Q: The target is a plasmid stabilization system protein from Alphaproteobacteria, sequence: MTPKAVIFTPEALQDISDIYDWISSQGGAAIAASYLTRLESYCLCFDLLPERGSLRHDLRKGLRVTSFERRITLTSVVTQTEVIFVRLFRRGRDWEALVRTETD

The starting minibinder: QRTARQATVQLLAGGFMRIIFPGEPPIVMPRPPGMLLNKQAWRDPDDPSIIIVRDVRGEERRFDAERRTYLPQ

Structure prediction before any mutation:
Amino acid sequence: MTPKAVIFTPEALQDISDIYDWISSQGGAAIAASYLTRLESYCLCFDLLPERGSLRHDLRKGLRVTSFERRITLTSVVTQTEVIFVRLFRRGRDWEALVRTETD
Amino acid sequence: QRTARQATVQLLAGGFMRIIFPGEPPIVMPRPPGMLLNKQAWRDPDDPSIIIVRDVRGEERRFDAERRTYLPQ
Repeated sequence: MTPKAVIFTPEALQDISDIYDWISSQGGAAIAASYLTRLESYCLCFDLLPERGSLRHDLRKGLRVTSFERRITLTSVVTQTEVIFVRLFRRGRDWEALVRTETD
Repeated sequence: QRTARQATVQLLAGGFMRIIFPGEPPIVMPRPPGMLLNKQAWRDPDDPSIIIVRDVRGEERRFDAERRTYLPQ
């Protein structure tokens, strides 16, 4: 079994930066850093288990949707060699509407 | 400027990452200890053997590609 590369789109990286800023504003930099360390570890596990989550073809062909600690919705697509995280949304955002608007 | 030399960053198994500069072969290097998810990478304009990586928090580390090690701090 060959691990897949884990890739974050530029938009996903910005989403993660925004999540860091939001958690930091609520609970401080140390709590935010700890949370993102766990989030990153979770995302990296997709290298060998890439097909987690619920398949939401209705939003985008091949799109998978996963929740991390009930606080972050992760969206991803899987190719033969890659797991690509497309967007990440913190709880309380209407991520479904945002994904439908961004579908090309 | 920094934007002209930025690379694509990919995460690999085992705590490694792949850095892909336009027109160059990929560079595989370890993920920096204690750093959050890497967001950007570029070459130091004053010393192209140094790769600067920045995480989503904005923290930076410097990797010496010739020695294959991160510089202190």

A: All structures and binding outcomes here are computed, and none has been tested experimentally.

Q: Is N38L/K39P favourable or unfavourable for binding?

A: Favourable, by prediction, so it becomes the incumbent. In this binder loop, Asn38 only grazes target Leu13, whereas Leu38 rests against target Phe8, a natural hydrophobic partner. Pro39 gives up the lysine's hydrogen bond to target Gln14. The binder also repositions, and its Val9 gains a backbone hydrogen bond with Phe8. Neither mutation can be credited alone.

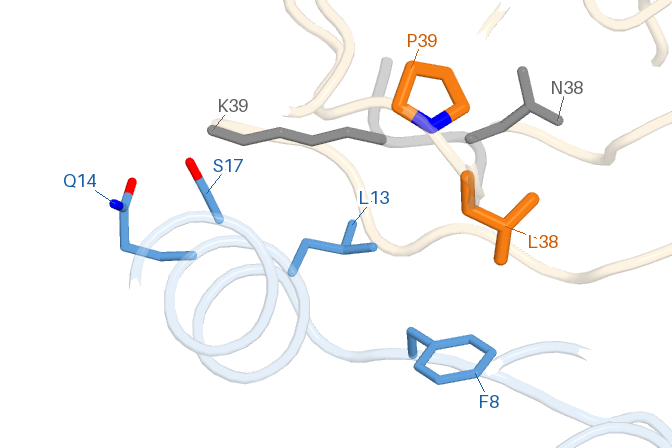
N38L/K39P near target Phe8, Leu13 and Gln14, with old side chains gray, new ones orange and target residues blue. Only one of the repeated predictions is pictured each time, with dashes for its possible hydrogen bonds; the text goes by what most predictions agree on, which may be fewer bonds.

Q: Does L36F/L38V gain affinity?

A: No, predicted affinity falls sharply. The incumbent's Leu36 meets target Ala33 and its Leu38 meets Phe8, but this candidate cannot be placed reliably. Extra bulk at 36 or shorter reach at 38 could be responsible.

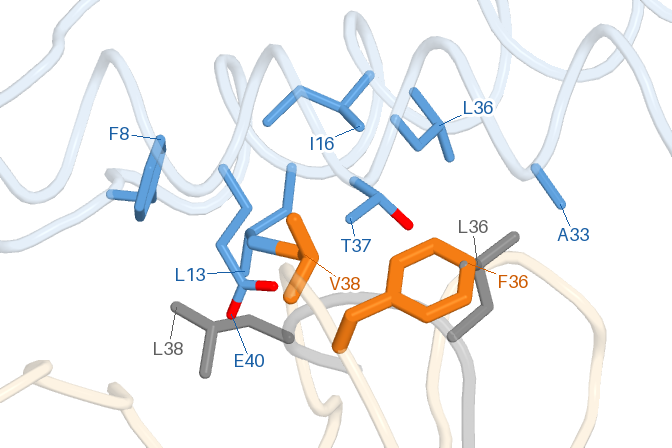
L36F/L38V with target Phe8 and Ala33.

Q: Does Q10D raise, lower or preserve binding?

A: It lowers predicted binding greatly. Gln10, on the binder's first strand, lies against target Ala5 and Ile7, while aspartate reaches only Ile7. A short, charged side chain probably suits this nonpolar surface poorly.

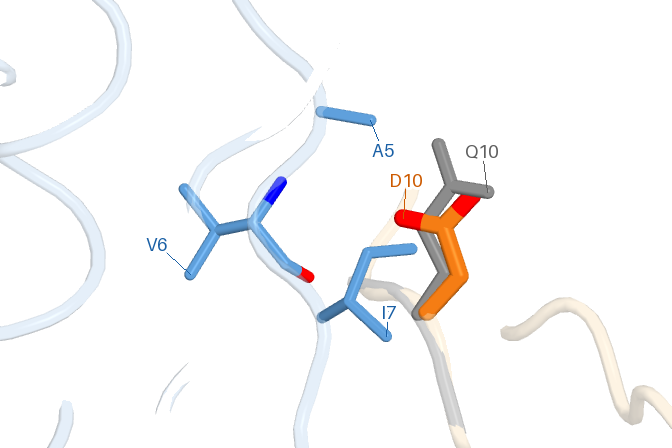
Q10D beside target Ala5, Val6 and Ile7.

Q: Is T8S an upgrade or a downgrade?

A: A large predicted upgrade, and the new incumbent. On the same strand, Thr8 presses against target Ile7, whereas serine just skims Ile7 through Pro10. Binder Ile20 now reaches Ile7, and Leu37 reaches target Thr37. Removing a methyl group may let the surfaces settle together.

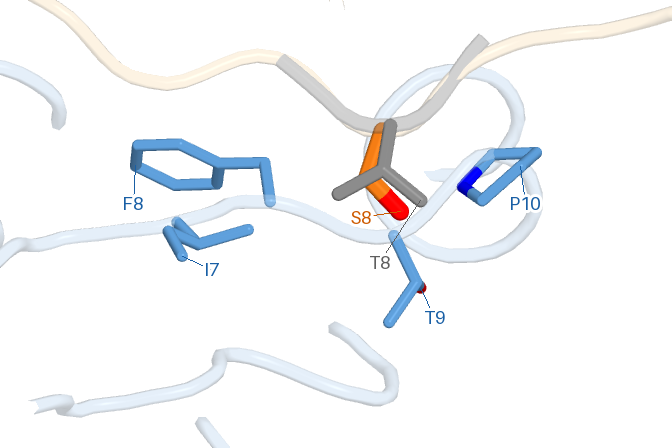
T8S alongside target Ile7, Phe8, Thr9 and Pro10.

Q: Briefly: A7V/L37F and binding?

A: The pair severely impairs it in the prediction. Binder Val7 loses alanine's light touch on target Pro10 and Leu13. Phe37 keeps leucine's contacts with target Leu36 and Glu40, loses Thr37, and adds Phe8, Ile16 and Leu39. However, the binder moves and loses its Val9 backbone bond, which may outweigh the added packing.

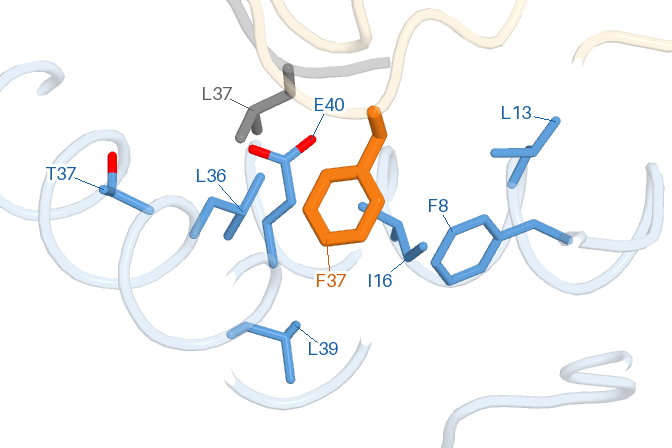
L37F among target Phe8, Ile16, Leu36, Leu39 and Glu40.

Q: What is the expected effect of L38I?

A: It is expected to diminish binding greatly. Binder Leu38 contacts target Phe8 and hydrogen-bonds through its backbone to Glu40, while isoleucine merely brushes Leu13. The binder shifts, again losing the Val9 bond. These side chains are isomers, so branching next to the backbone is the likely problem.

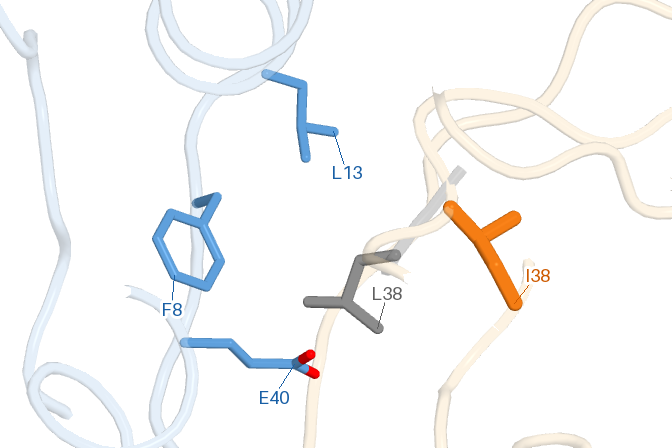
L38I near target Phe8, Leu13 and Glu40.

Q: Is L37V/P45E favourable or unfavourable?

A: Favourable in the prediction, and it takes over as incumbent. Binder Val37 keeps target Leu36 and Glu40 but releases Thr37, while binder Val56 gains target Ile16. Loop position 45 has no lasting target contact with either residue. The smaller valine may ease the fit, though the mutations' contributions cannot be separated.

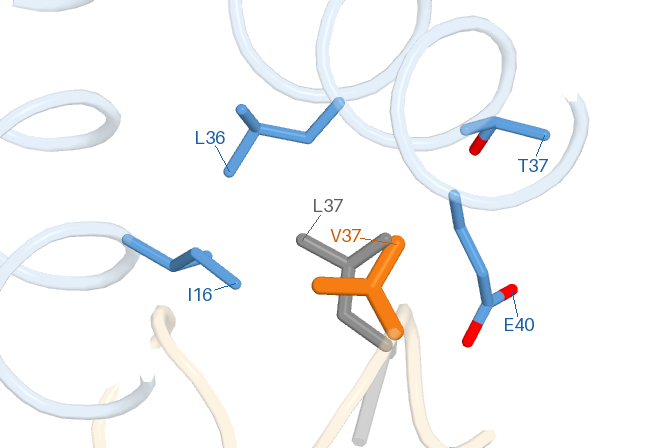
L37V beside target Leu36, Thr37 and Glu40.

Q: Does S8D/L38N gain affinity?

A: No, predicted affinity drops steeply, and no dependable bound arrangement emerges. The binder puts a charge where Ser8 skims the target strand and removes the leucine that meets target Phe8. Either could be costly.

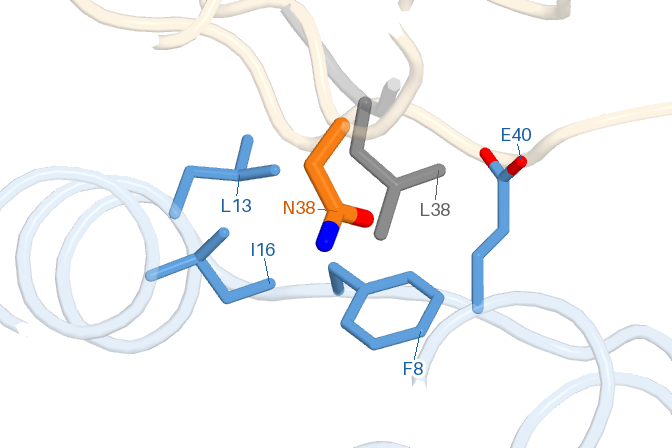
L38N, overlaid on the earlier design's pose, near target Phe8 and Glu40.

Q: Does S8I/V56E raise, lower or preserve binding?

A: It lowers predicted binding greatly, leaving the binder's placement uncertain. Val56, in a binder loop, sits against target Ile16, Ser17, Tyr20 and Leu36, a mostly hydrophobic patch that probably disfavours glutamate. Isoleucine could also crowd the place where Ser8 fits.

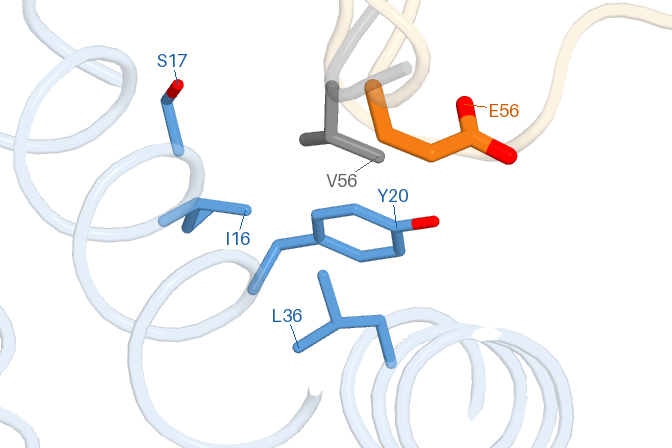
V56E, overlaid on the earlier design's pose, near target Ile16, Ser17, Tyr20 and Leu36.

Q: Is S8G/Q10Y an upgrade or a downgrade?

A: A large predicted downgrade. Binder Gly8 retains only faint contact with target Phe8 and Pro10. Tyr10 adds target Val6 to glutamine's Ala5 and Ile7, but binder Thr3 loses target Gln14. Glycine may loosen the strand, though tyrosine could equally be at fault.

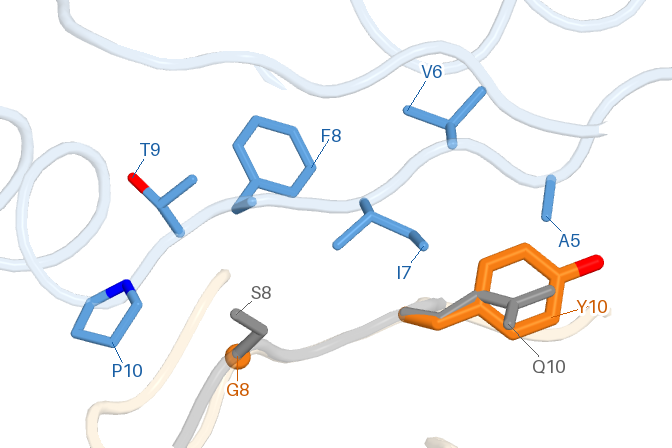
S8G/Q10Y along target Ala5 through Pro10.

Q: Briefly: L38F and binding?

A: Essentially no predicted effect, so Leu38 stays. Phenylalanine keeps target Phe8 and the backbone bond to Glu40, adding Leu13, Ile16, Leu36 and Leu39. Meanwhile binder Val56 loses target Ile16 and Ser17, so the gains and losses may cancel.

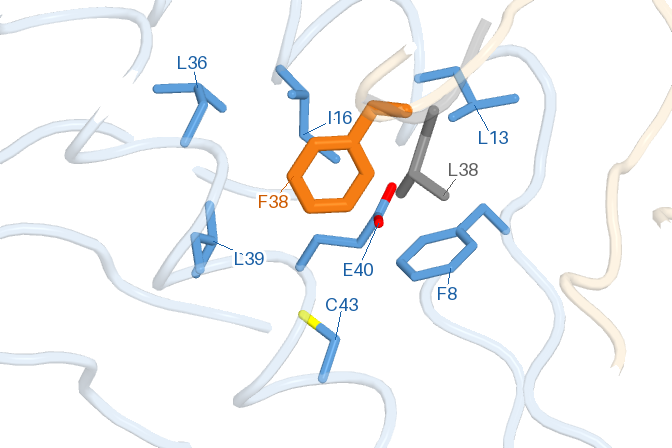
L38F among target Phe8, Leu13, Ile16, Leu36, Leu39 and Glu40.

Q: What is the expected effect of A7H?

A: Much weaker binding is expected. Like alanine, histidine in this binder loop only grazes target Pro10 and Leu13. Binder Thr3 loses its hydrogen bond to target Glu11, while Leu11 gains a backbone bond to target Val6. These contacts hardly explain so large a decline.

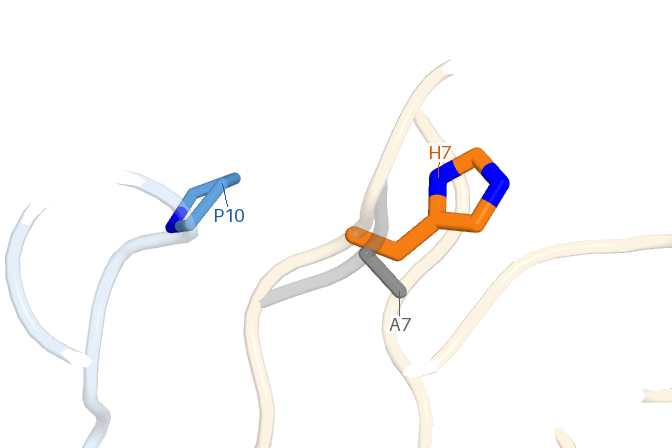
A7H near target Pro10.

Q: Is A7T/L38Y favourable or unfavourable?

A: Strongly unfavourable, by prediction. Binder Thr7 brushes only target Pro10, and Tyr38 trades leucine's Phe8 and Glu40 contacts for a light touch on Leu13. The binder moves, and its Thr3 loses target Pro10, Glu11 and Gln14. Since phenylalanine is tolerated at 38, tyrosine's hydroxyl may be unwelcome, but Thr7 is also suspect.

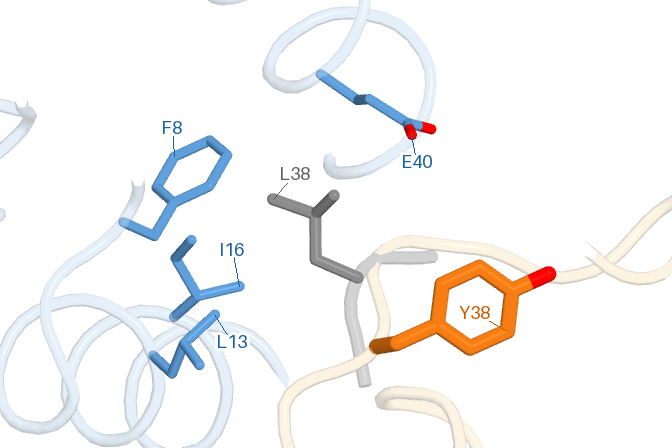
L38Y near target Phe8, Leu13 and Glu40.

Q: Does V37I/L38V gain affinity?

A: No, predicted affinity is far lower. Binder Ile37 keeps target Glu40 but loses Leu36, and Val38 has no persistent target contact. The binder shifts, and its Thr3 again detaches. This fits the idea that 38 dislikes branching beside the backbone, although Ile37 may contribute.

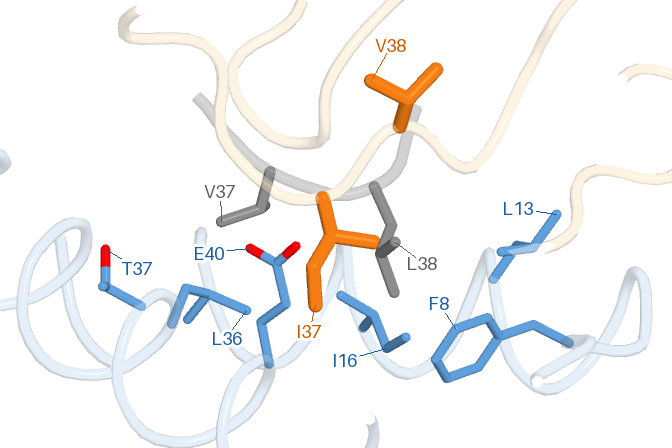
V37I/L38V near target Phe8, Leu36 and Glu40.

Q: Does V37H/R57I raise, lower or preserve binding?

A: It roughly preserves predicted binding, and the incumbent stands. Binder His37 keeps target Leu36 and Glu40 and adds hydrogen bonds to the Ala33 backbone and to Thr37. Ile57 leans on target Tyr20 as arginine does. Binder Leu36 loses target Ala33 and Val56 loses Ile16, perhaps offsetting the new bonds.

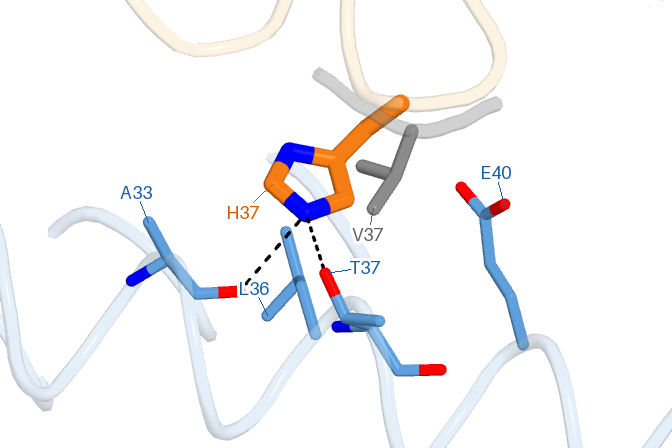
V37H beside target Ala33, Leu36, Thr37 and Glu40.

Q: Is V9L an upgrade or a downgrade?

A: Neither; it is a predicted sideways move and is not kept. Both binder residues touch target Leu13 and make the backbone bond with Phe8, which needs no particular side chain. Binder Leu38 gains target Ile16 but loses its Glu40 bond, and Ile20 loses target Ile7.

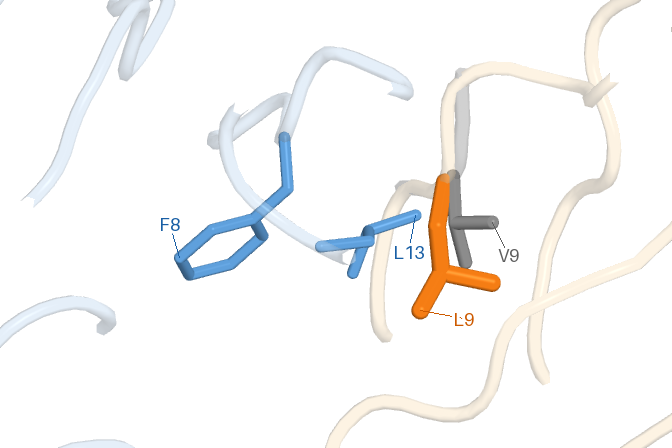
V9L beside target Phe8 and Leu13.

Q: Which design is best overall?

A: The one carrying T8S/L37V/N38L/K39P/P45E, with a confidently modelled interface and far better predicted binding than the start: QRTARQASVQLLAGGFMRIIFPGEPPIVMPRPPGMLVLPQAWRDEDDPSIIIVRDVRGEERRFDAERRTYLPQ

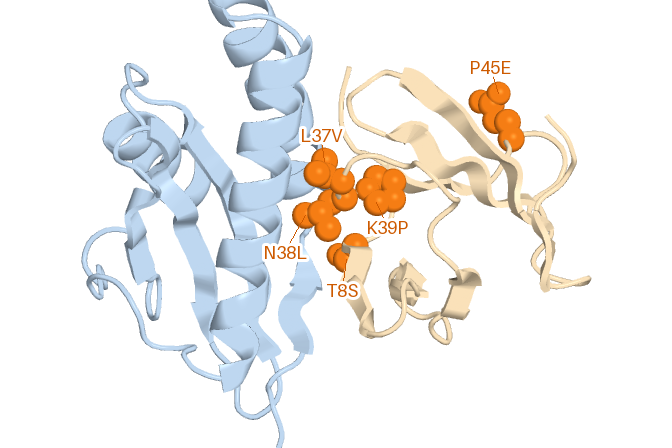
The final complex, with the target pale blue, the binder pale orange and side chains that differ from the start as orange spheres.

Q: What does this target want from a binder?

A: The predictions favour a strand paired with the target's own, plus hydrophobic loops covering its helices. On the binder strand, valine or leucine at 9 bonds through its backbone to target Phe8. Serine is preferred to threonine at 8, and glutamine to aspartate at 10, facing target Ala5 and Ile7. Just before the strand, alanine at 7 fares best.

In the loops, binder position 38 favours leucine or phenylalanine against target Phe8. Position 37 accepts valine or, alongside Ile57, histidine. Binder Val56 covers the patch around target Ile16 and Tyr20, with Leu36 and Arg57 also meeting Tyr20. Polar support comes from binder Arg31's salt bridge to target Glu40, and from hydrogen bonds linking Thr3 to target Glu11 and Gln40 to target Gln14.

The clearest things to avoid in the binder are isoleucine at 38, aspartate at 10 and histidine at 7. Valine, asparagine or tyrosine at 38 and charge at 8 or 56 also look risky, though each appears only with another mutation. Extra contacts alone do not improve predicted binding, and here they often come at the expense of existing ones.